# Fitting a minibinder to a helical face of TsaB

How can a small protein cover a greasy surface while also accommodating the charges around it? That was the problem posed by TsaB, the dimerization subunit of the tRNA threonylcarbamoyltransferase complex from a Verrucomicrobiota bacterium. The site is largely helical, with glutamates on one flank and arginines on another.

Target sequence: MNRLIIENSGATGTLVVAKDGVIMLDQYFRGAAELAVCVEAVTESAGKPDEIIVGIGPGSYTGLRVAVATVLGMKLALGCRAFGCPSVLGYPGLNYVVIGDARRGTLFLADIRNGVMSDLPRLIPREEVLQQVGKIDTQQLFVTSRIAELSEAEVLIPEARWLVHRESSYTESIEPIYLKEPHITKPMDR

The starting binder had 64 residues, forming two helices joined by an aspartate-rich loop.

Starting sequence: MTKEEEYQWKLMPLFIKYLDKILQVAKDSDDDDDDDDDVDRQIQRILREFKPDVERERRKYEKQ

Backbone model:
Amino acid sequence: MNRLIIENSGATGTLVVAKDGVIMLDQYFRGAAELAVCVEAVTESAGKPDEIIVGIGPGSYTGLRVAVATVLGMKLALGCRAFGCPSVLGYPGLNYVVIGDARRGTLFLADIRNGVMSDLPRLIPREEVLQQVGKIDTQQLFVTSRIAELSEAEVLIPEARWLVHRESSYTESIEPIYLKEPHITKPMDR
Amino acid sequence: MTKEEEYQWKLMPLFIKYLDKILQVAKDSDDDDDDDDDVDRQIQRILREFKPDVERERRKYEKQ
Repeated sequence: MNRLIIENSGATGTLVVAKDGVIMLDQYFRGAAELAVCVEAVTESAGKPDEIIVGIGPGSYTGLRVAVATVLGMKLALGCRAFGCPSVLGYPGLNYVVIGDARRGTLFLADIRNGVMSDLPRLIPREEVLQQVGKIDTQQLFVTSRIAELSEAEVLIPEARWLVHRESSYTESIEPIYLKEPHITKPMDR
Repeated sequence: MTKEEEYQWKLMPLFIKYLDKILQVAKDSDDDDDDDDDVDRQIQRILREFKPDVERERRKYEKQ
């Protein structure tokens, strides 16, 4: 089983080639141009992958869309199977919280238990981050980039190498995870 | 190399052209959230244009 894994939701992208679950290649790339070069080089040297796993976020919208578009093109041209995997699983360990920058003064928060998302990632206002983290009993906290309120958190980007063995969380859809504001309900007059 | 594998490698130049177009969309975009739908539309248009090129090459393989 030749598998290509692409994760590009963070500031730097990573690409892994795994054969029968063993990592054969692990590379960083920055931006769409380097991703294209990496994909071309891997395809020429290792042949077409049997499966492609793409990180589907949350994270950088441009990075995610480029990665997904690359995978869609490979699927169409090369006949590879393609699966999504939540990017928040791209971290070492089985029990942790990851918090990252979303947009317009918000952060996303994901709670990982036993190697899977316990719930969908949620958006929180930046000013609420200490309160929200305080509600969660976690042994490990990652941030995708420095967050001043969370100076004790380890700064780590999600990486493709951690997605290799997350097969139980692979999805048929490769559409990126869309984050919504929590509990916005608009009951209409009945 | 199988016939199917040989055909798929003939598609590589078309795939590279496709990646160049995706790269251009990424270079032209910014991180303004209000433009997300435009980037998605451009990518979908590029994909729709790419499909006929792939199908045309597949027909050549099928007619062999």

In each round, a script mutated the running best, and the new design was compared with it. All structures and binding effects described here came from computation, not from experiment.

## Round 1: I16K

Ile16, on the binder's first helix, lay against target Glu40. Replacing it with lysine was predicted to be advantageous, and I16K entered the running best. Lys16 kept that contact and added a salt bridge to target Glu44. This acidic flank probably suited a polar, positive side chain better than a hydrocarbon.

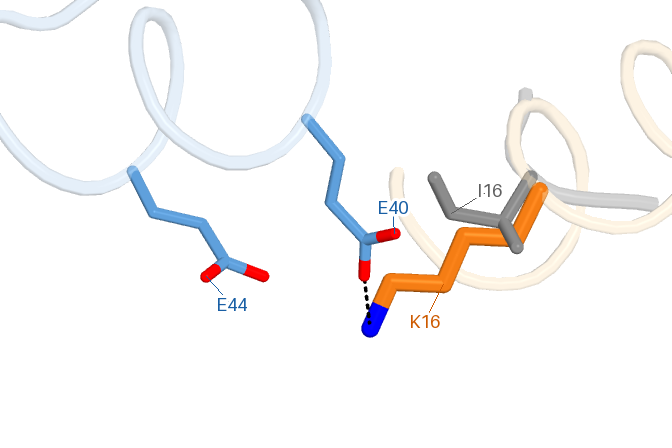
The I16K site, with the old side chain in gray, the new one in orange, and target Glu40 and Glu44 in blue. The close-ups each come from a single predicted structure, whose polar contacts are dashed; the discussion ignores those that don't recur across predictions.

## Round 2: K16N/L23I

Binder Lys16 touched target Glu40 and paired with Glu44, while binder Leu23 met target Ala32 and Ala33. The mutations were predicted to be tolerated, leaving the running best unchanged. Ile23 reached both alanines, but Asn16 only grazed Glu40. The salt bridge therefore seemed dispensable with a polar replacement, although Ile23 could have compensated.

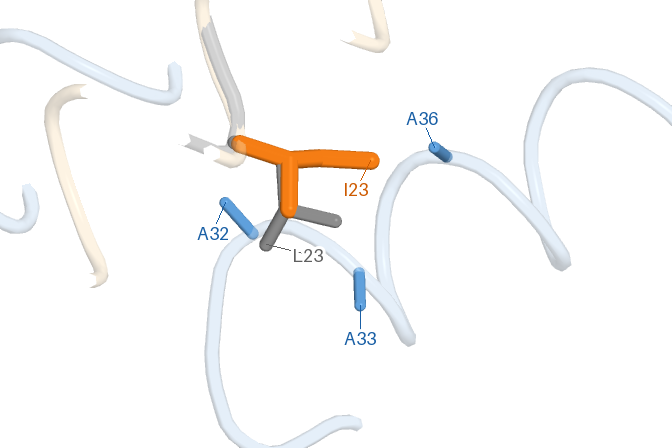
L23I beside target Ala32, Ala33 and Ala36.

## Round 3: Q42K

Gln42, on the binder's second helix, had no lasting contact with TsaB. Lysine was predicted to be neutral and was not kept. It did not engage the target either, which likely explains the result.

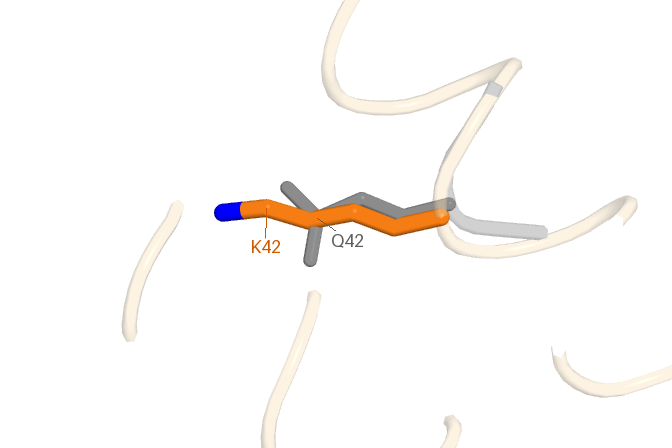
Q42K, with no target residue near enough to be drawn.

## Round 4: Q8R/Y18F

On the first helix, Gln8 brushed target Lys48 and Leu78. Binder Tyr18 rested against target Ala69 and Gly73 and hydrogen-bonded to the Ala69 backbone. This pair was predicted to be damaging and was discarded.

Arg8 only skimmed target Thr43 and Lys48. Phe18 preserved the ring contacts but had no hydroxyl for the hydrogen bond. That loss is a plausible cause, though a positive arginine near Lys48 may also have contributed.

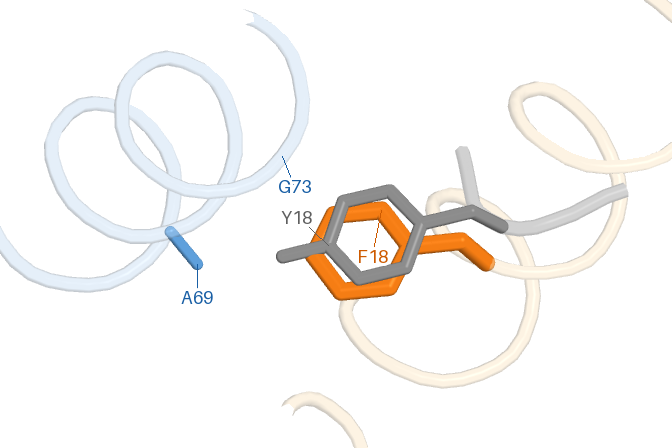
Y18F next to target Ala69 and Gly73.

## Round 5: K16L/D32A

Binder Lys16 engaged target Glu40 and Glu44, and Asp32 in the binder's loop lightly touched target Arg103. The predicted effect was damaging, so both original residues stayed. Leu16 still met Glu40 but lost the salt bridge, and Ala32 made no stable contact. Returning a hydrocarbon to the acidic flank was the likelier cost, given round 1.

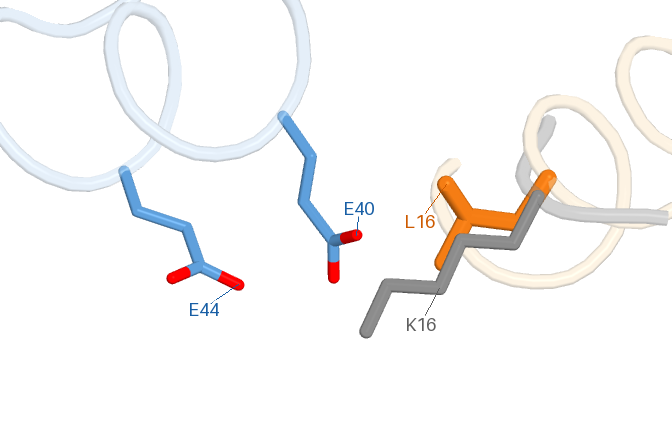
K16L with target Glu40 and Glu44.

## Round 6: F15L/V39F

Phe15, on the first helix, covered target Val39, Gly73 and Met74. The binder's own Val39, on the second helix, touched target Arg65. Together the mutations were predicted to be advantageous, and both joined the running best.

Leu15 sat against Met74, Phe39 lay along Arg65, and binder Met12 gained contact with target Glu40. Leucine may have fitted the hydrophobic patch more easily, or the aromatic ring may have offered the arginine a broader surface. Neither mutation was tested alone.

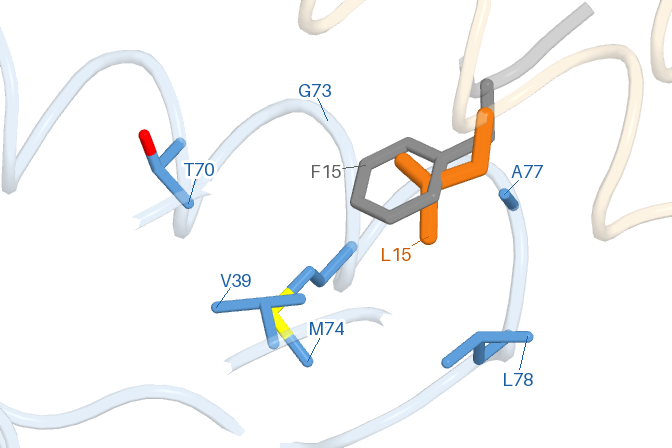
F15L among target Val39, Gly73, Met74 and Ala77.

## Round 7: I22V/L23V

Late in the first helix, Ile22 touched target Ala69, and Leu23 touched target Ala32 and Ala33. Shortening both to valine was predicted to be advantageous, giving a new running best.

The valines kept the same partners, while binder Asp36 gained a salt bridge to target Arg65. Smaller side chains perhaps let the helix and adjoining loop settle more comfortably, but the credit belongs to the pair.

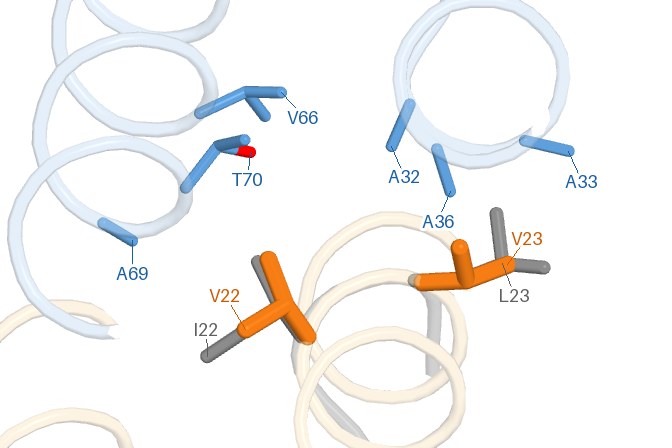
I22V and L23V facing target Ala32, Ala33, Val66 and Ala69.

## Round 8: D36N

The binder's loop residue Asp36 leaned on target Arg65 and formed a salt bridge with it. Removing its charge was predicted to be tolerated, and the running best stood. Asn36 stayed against Arg65, while binder Asp34 picked up a salt bridge to target Arg103, possibly offsetting the lost one.

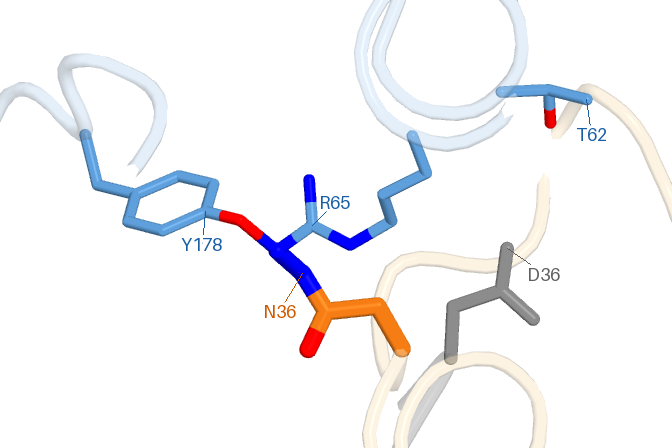
D36N near target Thr62, Arg65 and Tyr178.

## Round 9: D32G/D36N

Binder Asp32 made glancing contact with target Arg103, and binder Asp36 was paired with target Arg65. Changing both was predicted to be neutral, and neither mutation was retained. Gly32 had no regular partner, and Asn36 only brushed Arg65. The loop apparently had negative charge to spare.

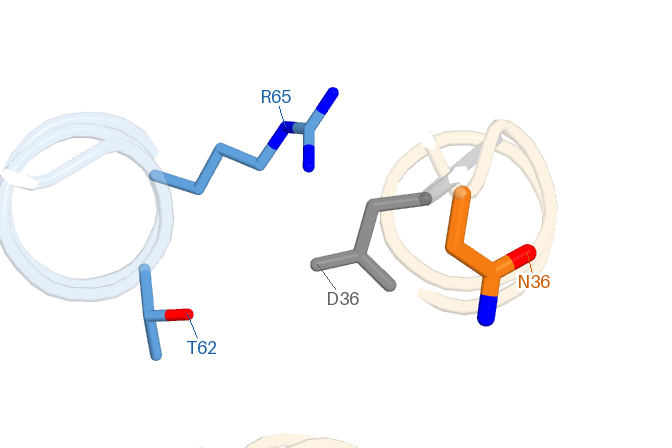
D36N alongside target Thr62 and Arg65.

## Round 10: K16R/D31E

By now binder Lys16 touched only target Glu40. Binder Asp31 hydrogen-bonded to target Thr62 and held target Arg103 through a salt bridge and a backbone hydrogen bond. These charge-preserving mutations were predicted to be tolerated but were not adopted.

Arg16 formed a salt bridge with Glu40, whereas Glu31 merely rested against Thr62. A gain may have balanced a loss, or neither may have mattered much.

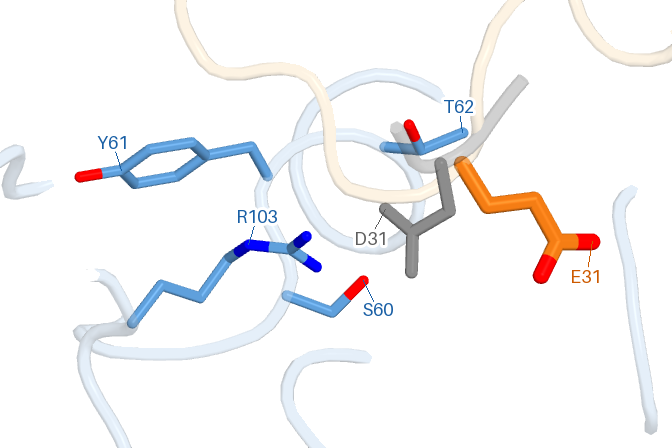
D31E with target Ser60, Tyr61, Thr62 and Arg103.

## Round 11: R58E

Arg58, near the end of the binder's second helix, had no persistent target contact. The charge reversal came out neutral in the prediction and was dropped. Glu58 also found no partner, suggesting that this position lay outside the working interface.

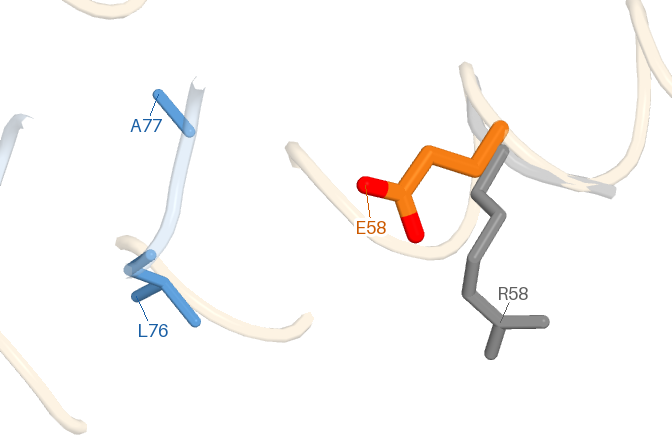
R58E with target Leu76 and Ala77.

## Round 12: E4L/Y18S

Binder Glu4 just reached target Lys48, while binder Tyr18 covered target Ala69 and Gly73 and bonded to the Ala69 backbone. The combination was predicted to be severely damaging and was rejected.

Leu4 had no stable contact, Ser18 scarcely reached Gly73, and binder Phe50 lost touch with target Gly73 and Ala77. Serine has a hydroxyl, but it was probably too short to deliver it or to fill the ring's space. A contribution from E4L could not be excluded.

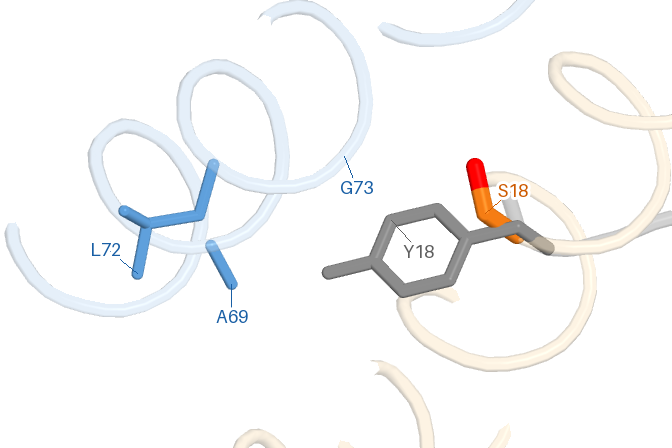
Y18S opposite target Ala69, Leu72 and Gly73.

## Round 13: K16R

Binder Lys16, lying against target Glu40, now became arginine with no accompanying mutation. This was predicted to be tolerated, and lysine stayed. Arg16 formed salt bridges to target Glu40 and Glu44, so extra ion pairs seemed to add little once the position was polar. At exposed sites, such pairs must compete with water.

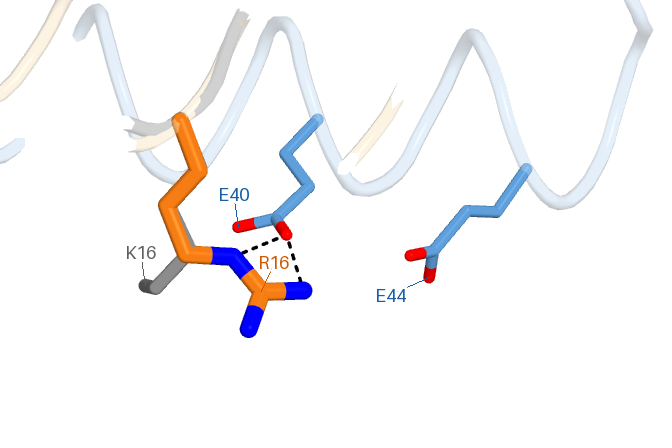
K16R beside target Glu40 and Glu44.

## Round 14: K16D/Y18L

Binder Lys16 contacted target Glu40, and binder Tyr18 spanned target Ala69 and Gly73. Predicted to be strongly damaging, the double mutation was set aside.

Asp16 put a negative charge close to Glu40. Leu18 touched Gly73 but lost Ala69 and the hydrogen bond, and binder Phe50 came away from target Gly73, Leu76 and Ala77. Both repulsion and poorer packing could have contributed.

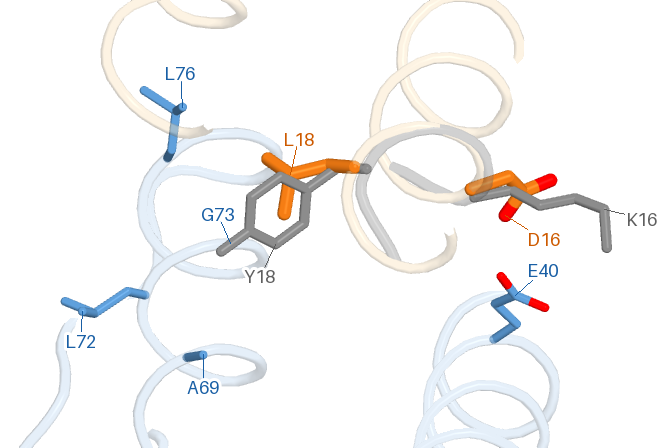
K16D and Y18L with target Glu40, Ala69, Gly73 and Leu76.

## Round 15: L15K/V54I

Binder Leu15 nestled against target Met74 and Ala77, and Val54 on the second helix also met Ala77. The prediction was that these mutations were highly damaging, so the running best held.

Lys15 left Met74 and lay against target Ala77 and Leu78, while Ile54 touched target Leu76 and Ala77. Binder Met12 and Phe50 both lost contacts. Placing a charge in a greasy patch was the likeliest problem, although the larger Ile54 might have disturbed its neighbors.

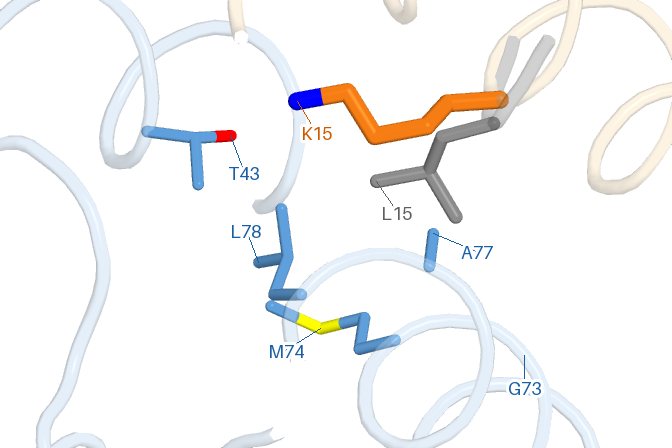
L15K among target Thr43, Met74, Ala77 and Leu78.

## Round 16: L15V/L19I

Binder Leu15 contacted target Met74 and Ala77, and a turn away, Leu19 contacted target Ala36 and Thr70. The swaps were predicted to be damaging and were not carried forward. Ile19 kept its partners, but Val15 made only faint contact with target Met74, Ala77 and Leu78. Valine probably lacked the reach, though branching close to the backbone also makes both new residues less suited to a helix than leucine.

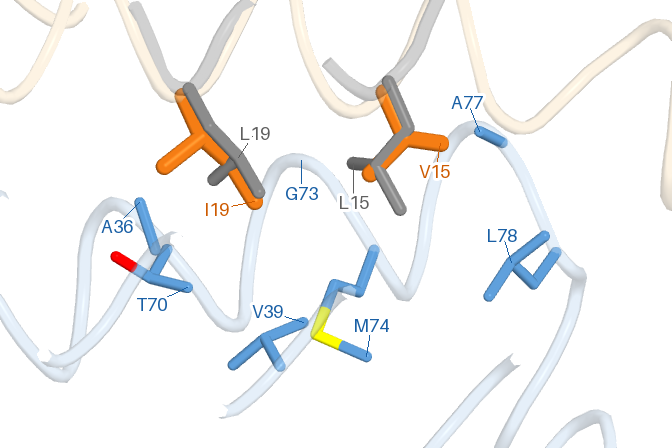
L15V and L19I facing target Ala36, Thr70, Met74 and Ala77.

## Round 17: D31E

Binder Asp31 made its hydrogen bonds with target Thr62 and Arg103, plus a salt bridge to the latter. On its own, glutamate was predicted to be tolerated, and the running best did not change. Glu31 kept only a light touch on Arg103, implying that the aspartate's network mattered less than its appearance suggested.

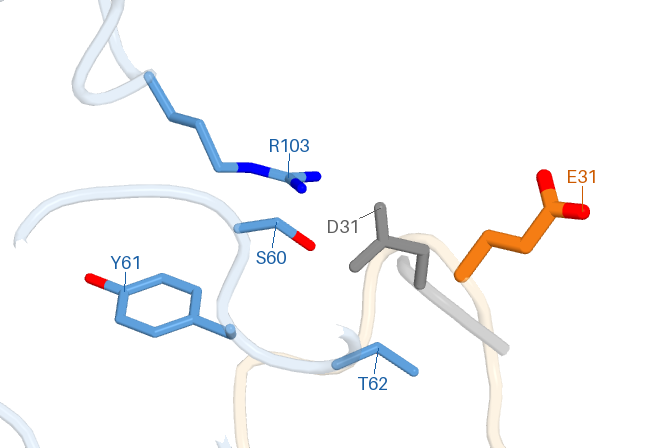
D31E near target Ser60, Tyr61, Thr62 and Arg103.

## Round 18: D36K

Binder Asp36 formed a salt bridge with target Arg65. Reversing its charge was predicted to be neutral, and aspartate remained. Lys36 lay against target Tyr61 and Arg65, so contact along its long side chain may have made up for the lost attraction.

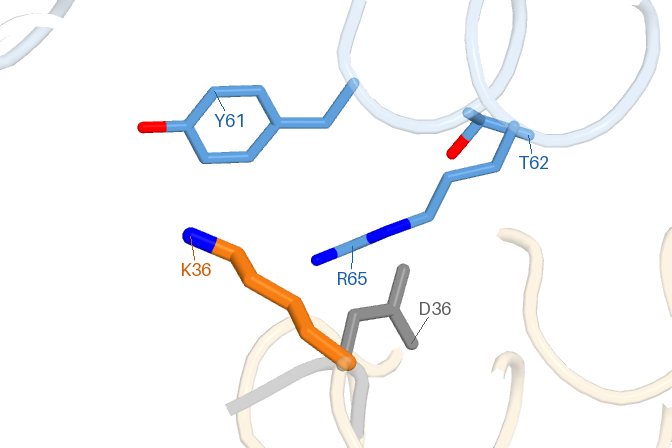
D36K with target Tyr61, Thr62 and Arg65.

## The final design

The overall best was the design from round 7, carrying F15L/I16K/I22V/L23V/V39F. Together these mutations were predicted to be highly advantageous relative to the start, and the interface was modelled with confidence.

Final sequence: MTKEEEYQWKLMPLLKKYLDKVVQVAKDSDDDDDDDDDFDRQIQRILREFKPDVERERRKYEKQ

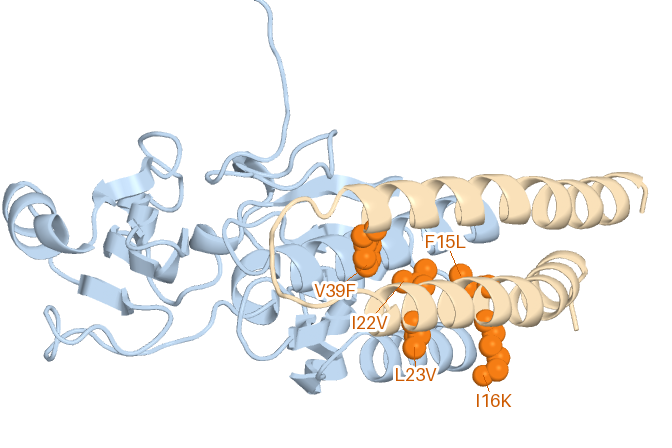
The final complex, with the target in pale blue, the binder in pale orange, and side chains that differ from the start as orange spheres.

## What this target wants from a binder

The predictions favored a well-fitted hydrophobic center. At binder position 18, that meant tyrosine, with its ring over target Ala69 and Gly73 and its hydroxyl on the backbone. At position 15, it meant leucine against target Met74 and Ala77. Every design that gave up either residue fared worse, although each also carried another mutation.

Valines at binder positions 22 and 23, facing target alanines, were favored as a pair, as was Phe39 against target Arg65 together with Leu15. Binder Leu19, Ile43, Leu47, Phe50 and Val54 extended the nonpolar face. Phe50 was never mutated, but it lost contacts in all the most damaging rounds.

At binder position 16, beside target Glu40 and Glu44, the predictions favored lysine or arginine and also accepted asparagine. The acidic loop facing the target's arginines was forgiving, even when salt bridges were lost.

The changes to avoid, by these predictions, were a hydrocarbon or probably an acid at binder position 16, a charged or undersized side chain at 15, and the loss of tyrosine's ring or hydroxyl at 18.